The starting design was a 76-residue minibinder of three helices, set against ribosome-binding factor A from candidate-phyla bacteria. Helix 1 lay along the target's C-terminal helix and tail, helix 2 rested on its sheet, and helix 3 crossed the sheet and met the helices on either side. All structures and binding effects here were computed, and experiments might show otherwise.

Target sequence: MATEQRVKRINELLKRQIGQTILEEVDFPKNILVTVSGVETSQDVTHCKVSIAVFPASETKNALAILQKFIYPIQKLVNKSLRMRPVPQIRFVEEKDMALAQRVEAILENIKIEEE

Starting binder sequence: SEKEKQEKLKKLMILLKKLKKIALSFLKGKKRERIKEIFDDMAKEIRRIREEDNAVEVATHYVGVGLNIAEEAKNQ

Folding the sequences together gives this model.
């Protein structure tokens, strides 16, 4: 079982690599953008849940279907890019938790509306 | 309140513009142009829906997408 700190580092590493892999290697229909909002890795580091955020929001189910269709190529590219072994098995889910909204809200608290 | 709603939407638009600038600073070529179009479309959609009851929720989501794009672009 990995420590809480190690799991957090793994989540950050996976988020970067999975996000880059999707952006560079997966062809989505024009005007659909898929991004990774977060990664939740199990304590035994055998699987991870990858939350996606999609623009436009109406295309989220289509984006998930495409990601699932290409899950093995995506997993293979991620495995090749990371030194850790084993690499957690990826499962894509829709961004439904409040984590992304909370990140945005935290940043907003530091924005001042100023005259030019 | 309506005042708080409009103030938050203004802050969300400011953040979206900053994220666009950050993301585009790391991108080139056709990928850069595509990402620029996505940010412009998100801004347009937020402006279109600003009077709707769920405007803050939708705008927050699209700013979140923008944040993810900027982070991914920076990490290349």
């Amino acid at each position: 079982m990995a420590t809480e700190q190690r799991v957090k580092r793994i989540n950050e590493l996976l988020k970067r690599q999975i996000g880059q892999t999707i952006l560079e290697e997966v062809d989505f229909p024009k005007n659909i953008l898929v991004t990774v909002s977060g990664v939740e890795t199990s304590q035994d580091v055998t699987h991870c849940k990858v939350s996606i955020a999609v623009f436009p929001a109406s295309e989220t189910k289509n984006a998930l279907a495409i990601l699932q269709k290409f899950i093995y190529p995506i997993q293979k590219l991620v495995n090749k890019s990371l030194r850790m072994r084993p690499v957690p098995q990826i499962r894509f889910v829709e961004e439904k938790d409040m984590a992304l909204a909370q990140r945005v809200e935290a940043i907003l608290e530091n924005i001042k509306i100023e005259e030019e | 309140s309506e005042k708080e709603k409009q103030e938050k939407l203004k802050k969300l638009m400011i953040l979206l513009k900053k994220l666009k600038k950050i993301a585009l600073s790391f991108l080139k070529g056709k990928k850069r142009e595509r990402i620029k179009e996505i940010f412009d479309d998100m801004a347009k959609e937020i402006r279109r829906i600003r009077e709707e009851d769920n405007a803050v929720e939708v705008a927050t989501h699209y700013v979140g997408v923008g944040l993810n794009i900027a982070e991914e672009a920076k990490n290349q």

## Candidate 1: Glu72→Trp

In helix 3, binder Glu72 lay against target Gly19 and hydrogen-bonded to the backbone of target Val36. With tryptophan there, predicted affinity was much higher, and this became the parent sequence, the best design so far and the basis for further edits. The indole gave up both contacts for target Leu23, probably gaining by covering nonpolar surface.

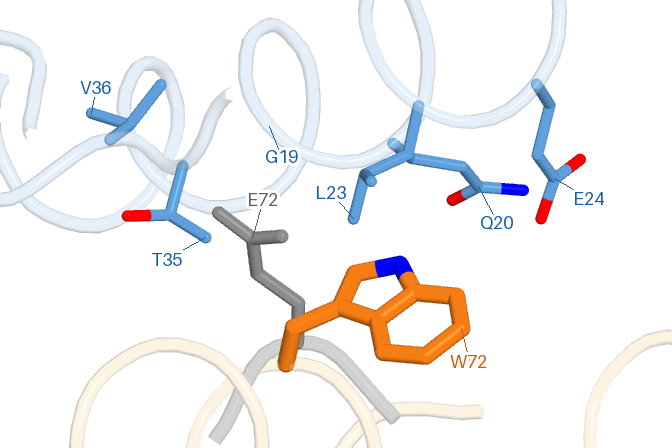
Glu72→Trp near target Gly19, Leu23 and Val36, with the old side chain gray, the new one orange and target residues blue. Dashes in these pictures mark polar contacts in a single prediction; the text counts only contacts that most of the models share.

## Candidate 2: Asn75→Phe

Binder Asn75, at the end of helix 3, rested on target Arg16. The edit left predicted affinity about the same and was not kept. Phenylalanine met the same arginine, and contacts added elsewhere along the helix brought no evident benefit.

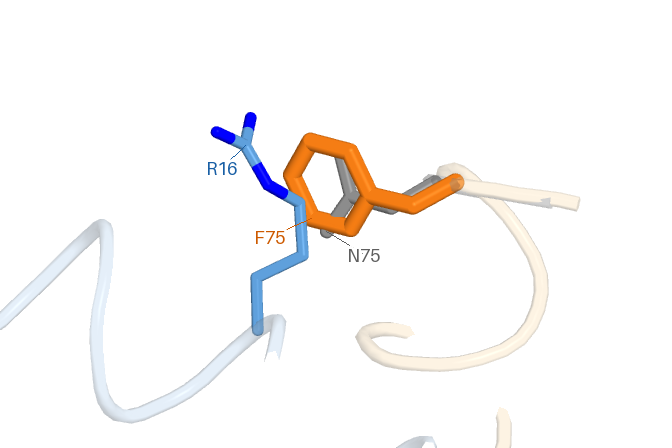
Asn75→Phe beside target Arg16.

## Candidate 3: Tyr62→Ile/Asn68→Tyr

In helix 3, binder Tyr62 covered target Phe55, Pro56 and Ala57, bonding to the last one's backbone, while binder Asn68 hydrogen-bonded to target Thr35 and Ser37. Predicted affinity came out lower. Isoleucine retained only Phe55, and the new tyrosine spread over target Thr35, Ser37, Ala53 and Leu100. Its broader packing may not have repaid the hydrogen bonds lost at both sites.

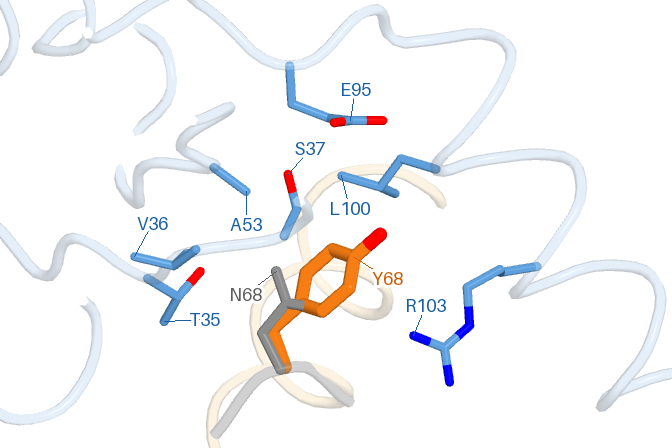
Asn68→Tyr among target Thr35, Ser37, Ala53 and Leu100.

## Candidate 4: Ile14→Ser/Leu15→Met/Ile38→Val/Met42→Arg

In binder helix 1, Ile14 had no lasting partner, whereas Leu15 nestled among target Ile107, Leu108 and Ile111. Binder Ile38 and Met42, in helix 2, shared target Phe55, the former also reaching target Leu33. This candidate had much lower predicted affinity and could not be reliably placed on the target. Shrinking nonpolar side chains and putting a charge beside Phe55 plausibly weakened both hydrophobic patches.

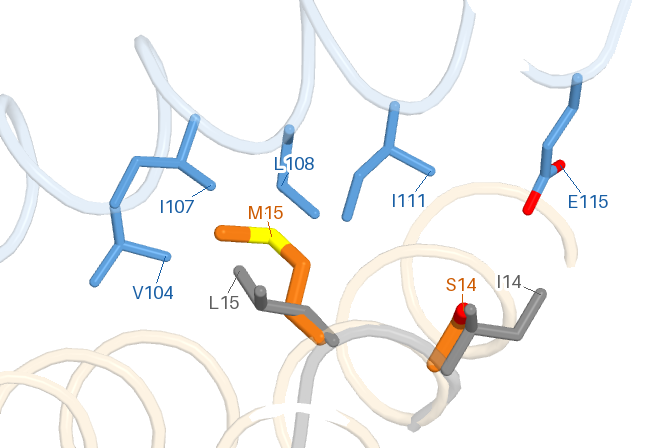
Leu15→Met and Ile14→Ser, laid onto the parent's pose, near target Ile107, Leu108 and Ile111.

## Candidate 5: Lys31→His/Tyr62→Met

Binder Lys31, in helix 2, formed a salt bridge with target Glu24, and binder Tyr62 spanned target Phe55 to Ala57. Predicted affinity hardly moved, so the parent sequence stood. Histidine leaned on target Leu23 and Glu24, and methionine on Phe55 alone. Added packing, including binder Val65 against Phe55, may have offset the lost polar bonds.

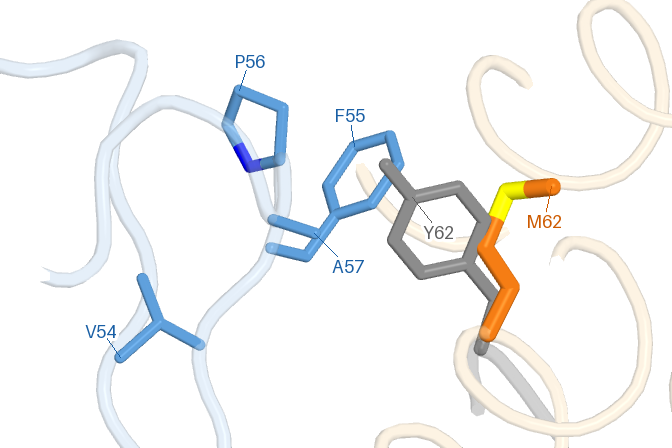
Tyr62→Met beside target Phe55, Pro56 and Ala57.

## Candidate 6: Thr60→Ile/Trp72→Glu

From helix 3, binder Thr60 touched target Ala101 and Val104, while binder Trp72 covered target Leu23. The pair of edits gave much lower predicted affinity. Isoleucine kept threonine's partners, and glutamate regained the backbone bond to target Val36. Given candidate 1, losing the indole was the likelier cause.

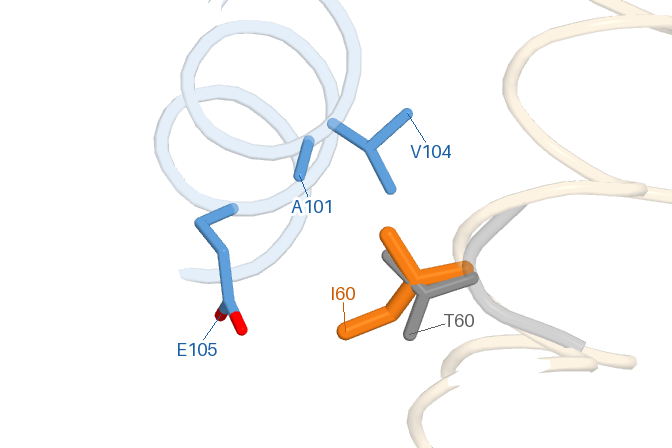
Thr60→Ile near target Ala101, Val104 and Glu105.

## Candidate 7: Lys30→Glu/Lys31→Leu/Asn68→Val/Trp72→Glu

Binder Lys30, in helix 2, had no regular partner; binder Lys31, Asn68 and Trp72 engaged target Glu24, the Thr35–Ser37 pair and Leu23, respectively. Predicted affinity was far lower. The binder's new Glu30 stayed free, Leu31 met target Leu23, and Glu72 returned to target Gly19 and Val36. Valine touched Thr35 and Ser37 but could not hydrogen-bond to them, which perhaps compounded the loss of the indole and salt bridge.

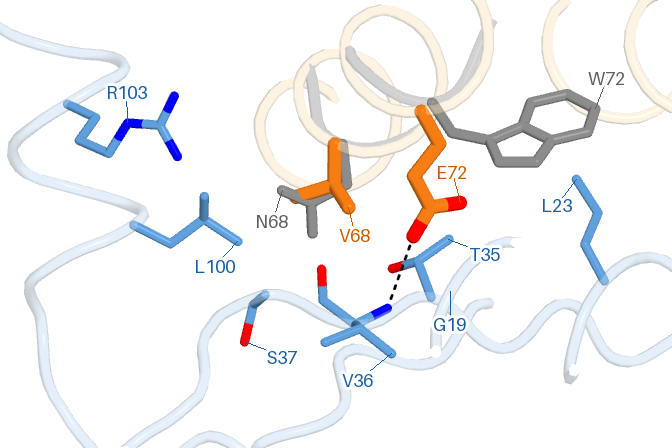
Asn68→Val and Trp72→Glu near target Gly19, Leu23, Thr35 and Ser37.

## Candidate 8: Glu7→Lys/Ile69→Met

In the parent sequence, Glu7 of helix 1 made no persistent contact, and Ile69 of helix 3 sat on target Leu33. Predicted affinity was higher, and both edits joined Trp72 in the parent sequence. Lysine only grazed target Ile113, and methionine stayed on Leu33, which explained little. The gain may have come from helix 1, whose other residues added packing against target Leu108 and Ile111.

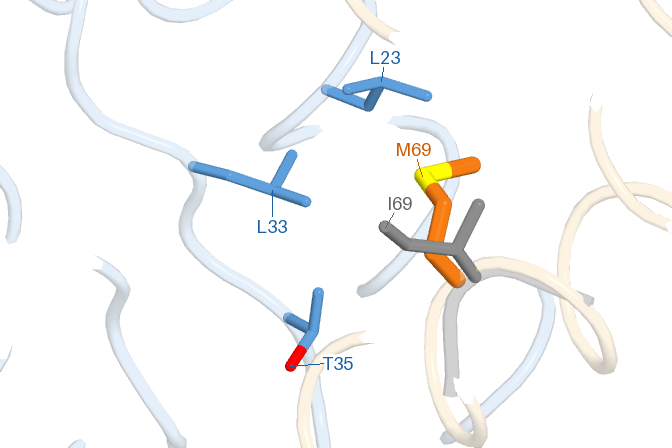
Ile69→Met near target Leu23, Leu33 and Thr35.

## Candidate 9: Lys7→Leu/Asn68→His/Met69→Leu/Glu71→Lys

Binder Lys7 brushed target Ile113, Asn68 bonded to target Thr35 and Ser37, Met69 lay on target Leu33, and Glu71 formed salt bridges with target Lys15 and Arg103. The result was much lower predicted affinity, with no dependable binding geometry. A lysine facing two positive residues was a likely source of repulsion, although that edit was never tested alone.

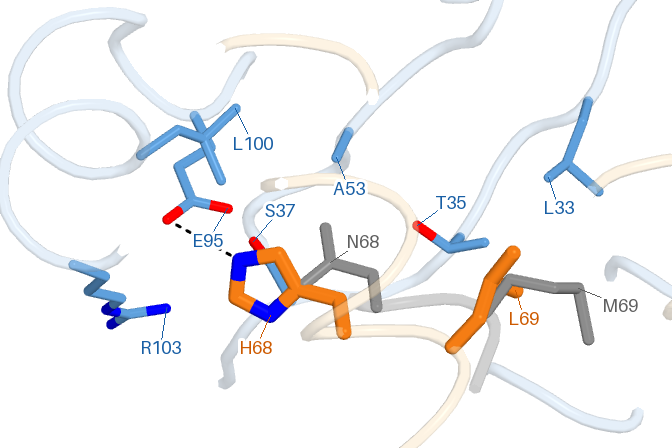
Asn68→His and Met69→Leu near target Leu33, Thr35 and Ser37.

## Candidate 10: Met42→Leu/Gly64→Val/Asn68→Gln/Asn75→Glu

Binder Met42 contacted target Phe55. Along binder helix 3, Gly64 skimmed target Leu100 and Val104, Asn68 held target Thr35 and Ser37, and Asn75 just reached target Arg16. Predicted affinity ended far lower, and the complex's arrangement was uncertain. Larger residues at positions 64 and 68 may have crowded a closely fitting helix face.

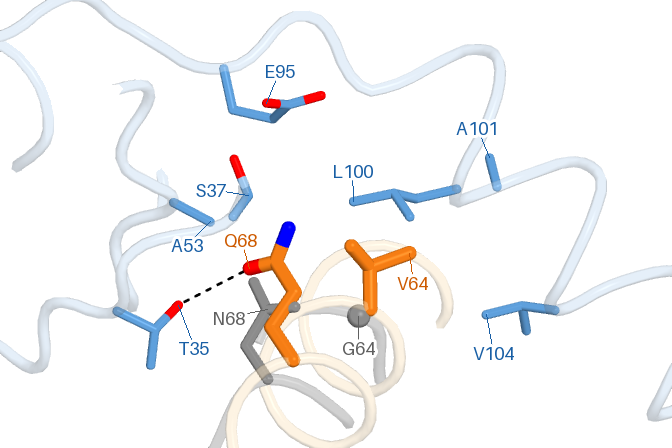
Asn68→Gln and Gly64→Val near target Thr35, Ser37, Leu100 and Val104.

## Candidate 11: Lys7→Leu/Ile14→Val/Ile35→Met/Leu67→Met

Binder Lys7 and Ile35 lightly touched target Ile113 and Leu33, respectively. Binder Ile14 met target Ile111, and Leu67 in helix 3 met target Arg103 and Ile107. Together the edits lowered predicted affinity. Positions 7 and 14 kept their partners, Met35 lost contact, and Met67 added target Val104. Helix 2 may have loosened, since binder Arg34 released target Ile32 and binder Ile38 left target Phe55.

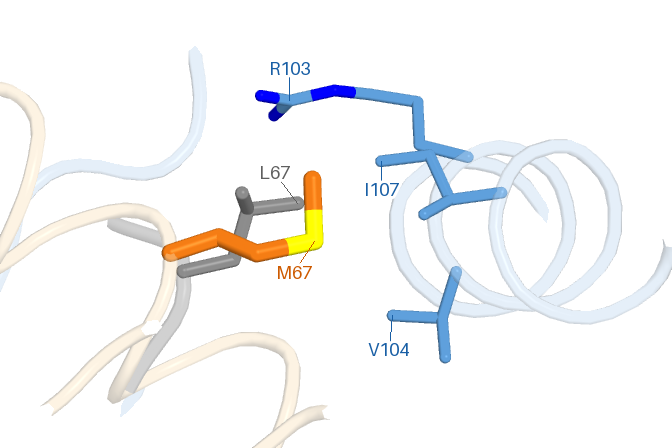
Leu67→Met against target Arg103, Val104 and Ile107.

## Candidate 12: Lys7→Tyr

Binder Lys7 made only glancing contact with Ile113 in the target's tail. Predicted affinity was essentially unchanged with tyrosine, and lysine stayed. The ring packed more fully on Ile113, suggesting that extra contact at this edge was worth little.

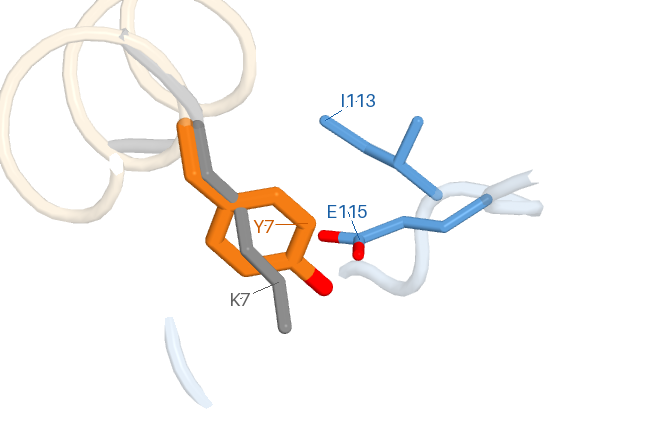
Lys7→Tyr near target Ile113 and Glu115.

## Candidate 13: Leu15→Trp

Binder Leu15 fitted among target Ile107, Leu108 and Ile111. This edit alone made predicted affinity much lower. Tryptophan exchanged Ile111 for target Ile113, binder Lys8 lost its salt bridge to target Glu105, and binder Glu57 approached the like-charged target Asp97. The ring was probably too bulky and displaced helix 1.

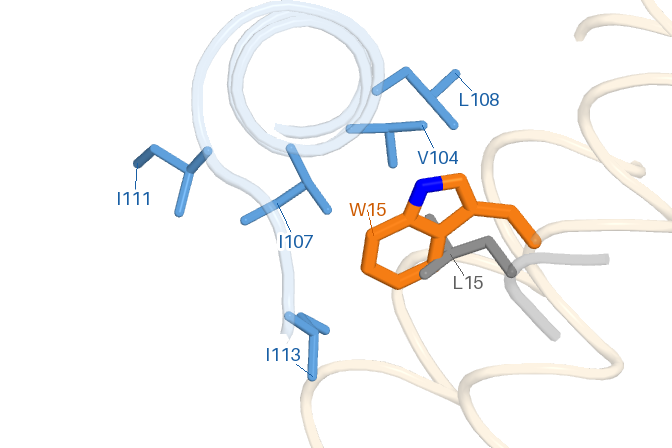
Leu15→Trp among target Ile107, Leu108, Ile111 and Ile113.

## Candidate 14: Lys8→Arg/Lys10→Arg/Lys11→Thr/Leu15→Pro

These helix 1 residues together lined target Ile107, Leu108, Ile111 and Ile113, with binder Lys8 also pairing with target Glu105. Lower predicted affinity followed. Binder Arg8 and Thr11 scarcely reached Leu108, Arg10 disengaged, and Pro15 retained Leu108 and Ile111. Proline, lacking a backbone amide hydrogen, may have distorted the helix, though its effect was not isolated.

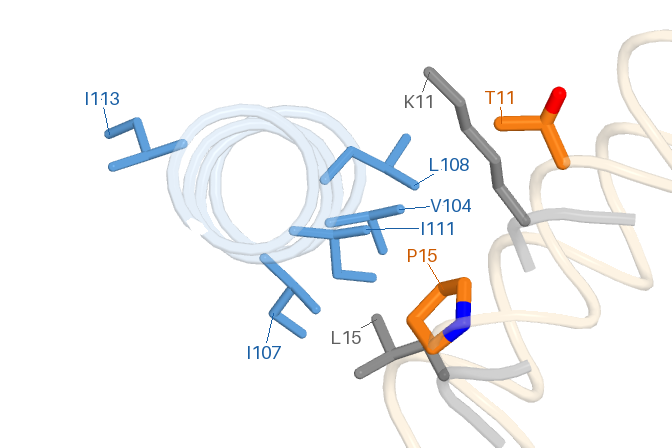
Leu15→Pro and Lys11→Thr near target Ile107, Leu108 and Ile111.

## Candidate 15: Arg34→Gln/Met69→Leu

From helix 2, binder Arg34 hydrogen-bonded to the backbone of target Lys30 and Ile32, while binder Met69 covered target Leu33. Predicted affinity was lower than the parent's. Leucine kept Leu33 and added target Thr35, but the shorter glutamine found no stable partner, making the lost backbone bonds the more plausible cause.

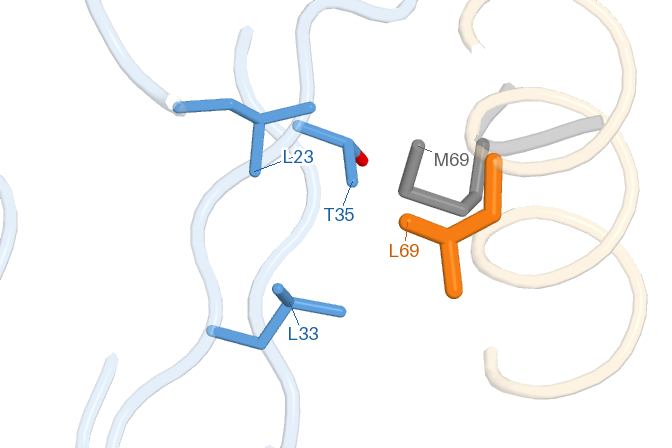
Met69→Leu near target Leu23, Leu33 and Thr35.

## Candidate 16: Thr60→Ile/Tyr62→Ile/Trp72→Glu/Asn75→Phe

Along binder helix 3, Thr60 met target Ala101 and Val104, Tyr62 spanned target Phe55 to Ala57, Trp72 covered target Gly19, Gln20 and Leu23, and Asn75 grazed target Arg16. Predicted affinity was higher, and all four edits were kept.

Binder Ile60 added target Glu105, Ile62 retained Phe55, and Phe75 lay across target Arg16 and Gln20. Binder Glu72 touched target Gly19 and Thr35 and bonded to the Val36 backbone. Each edit had appeared in a neutral or unfavorable candidate, so their value evidently depended on context. Possibly Phe75, with binder Lys31 and Met69 now on Leu23, covered the surface that tryptophan vacated.

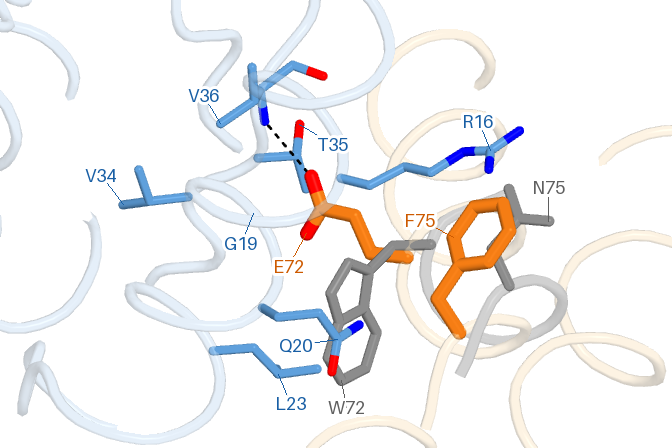
Trp72→Glu and Asn75→Phe near target Arg16, Gly19, Gln20, Leu23 and Val36.

## The final design and its lessons

Candidate 16 was the best overall, with much higher predicted affinity than the start. It carried Glu7→Lys/Thr60→Ile/Tyr62→Ile/Ile69→Met/Asn75→Phe, position 72 having returned to glutamate.

Final binder sequence: SEKEKQKKLKKLMILLKKLKKIALSFLKGKKRERIKEIFDDMAKEIRRIREEDNAVEVAIHIVGVGLNMAEEAKFQ

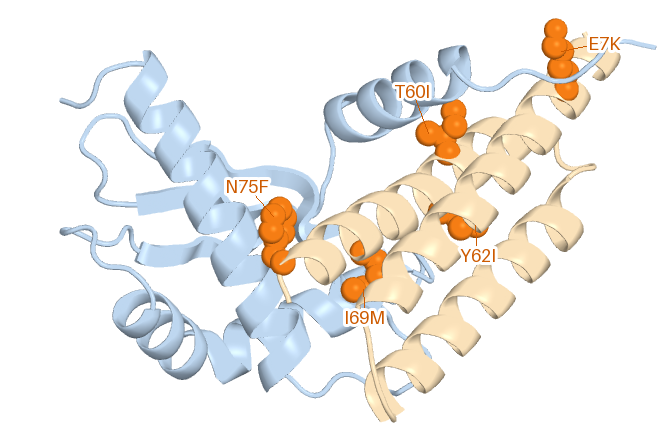
The final complex, with the target pale blue, the binder pale orange and side chains that differ from the start as orange spheres.

The predictions favored nonpolar side chains of moderate size on two target surfaces. Binder Leu12, Leu15, Ile60, Val63 and Leu67 lined the C-terminal helix, while binder Ile38, Met42, Ile62, Val65 and Met69 covered the sheet around target Leu33 and Phe55. The best designs also retained three polar binder residues, although none was edited alone: Arg34 on the target's loop backbone, Asn68 at target Thr35 and Ser37, and Glu71 between target Lys15 and Arg103. Near target Gln20 and Leu23, the predictions favored an aromatic binder residue, either Trp72 or, in the final combination, Phe75 beside Glu72.

The clearest thing to avoid was a bulky ring at binder position 15. Evidence from combined edits also argued against proline in helix 1, enlarging Gly64, replacing Asn68, and positive charge at binder positions 42 or 71.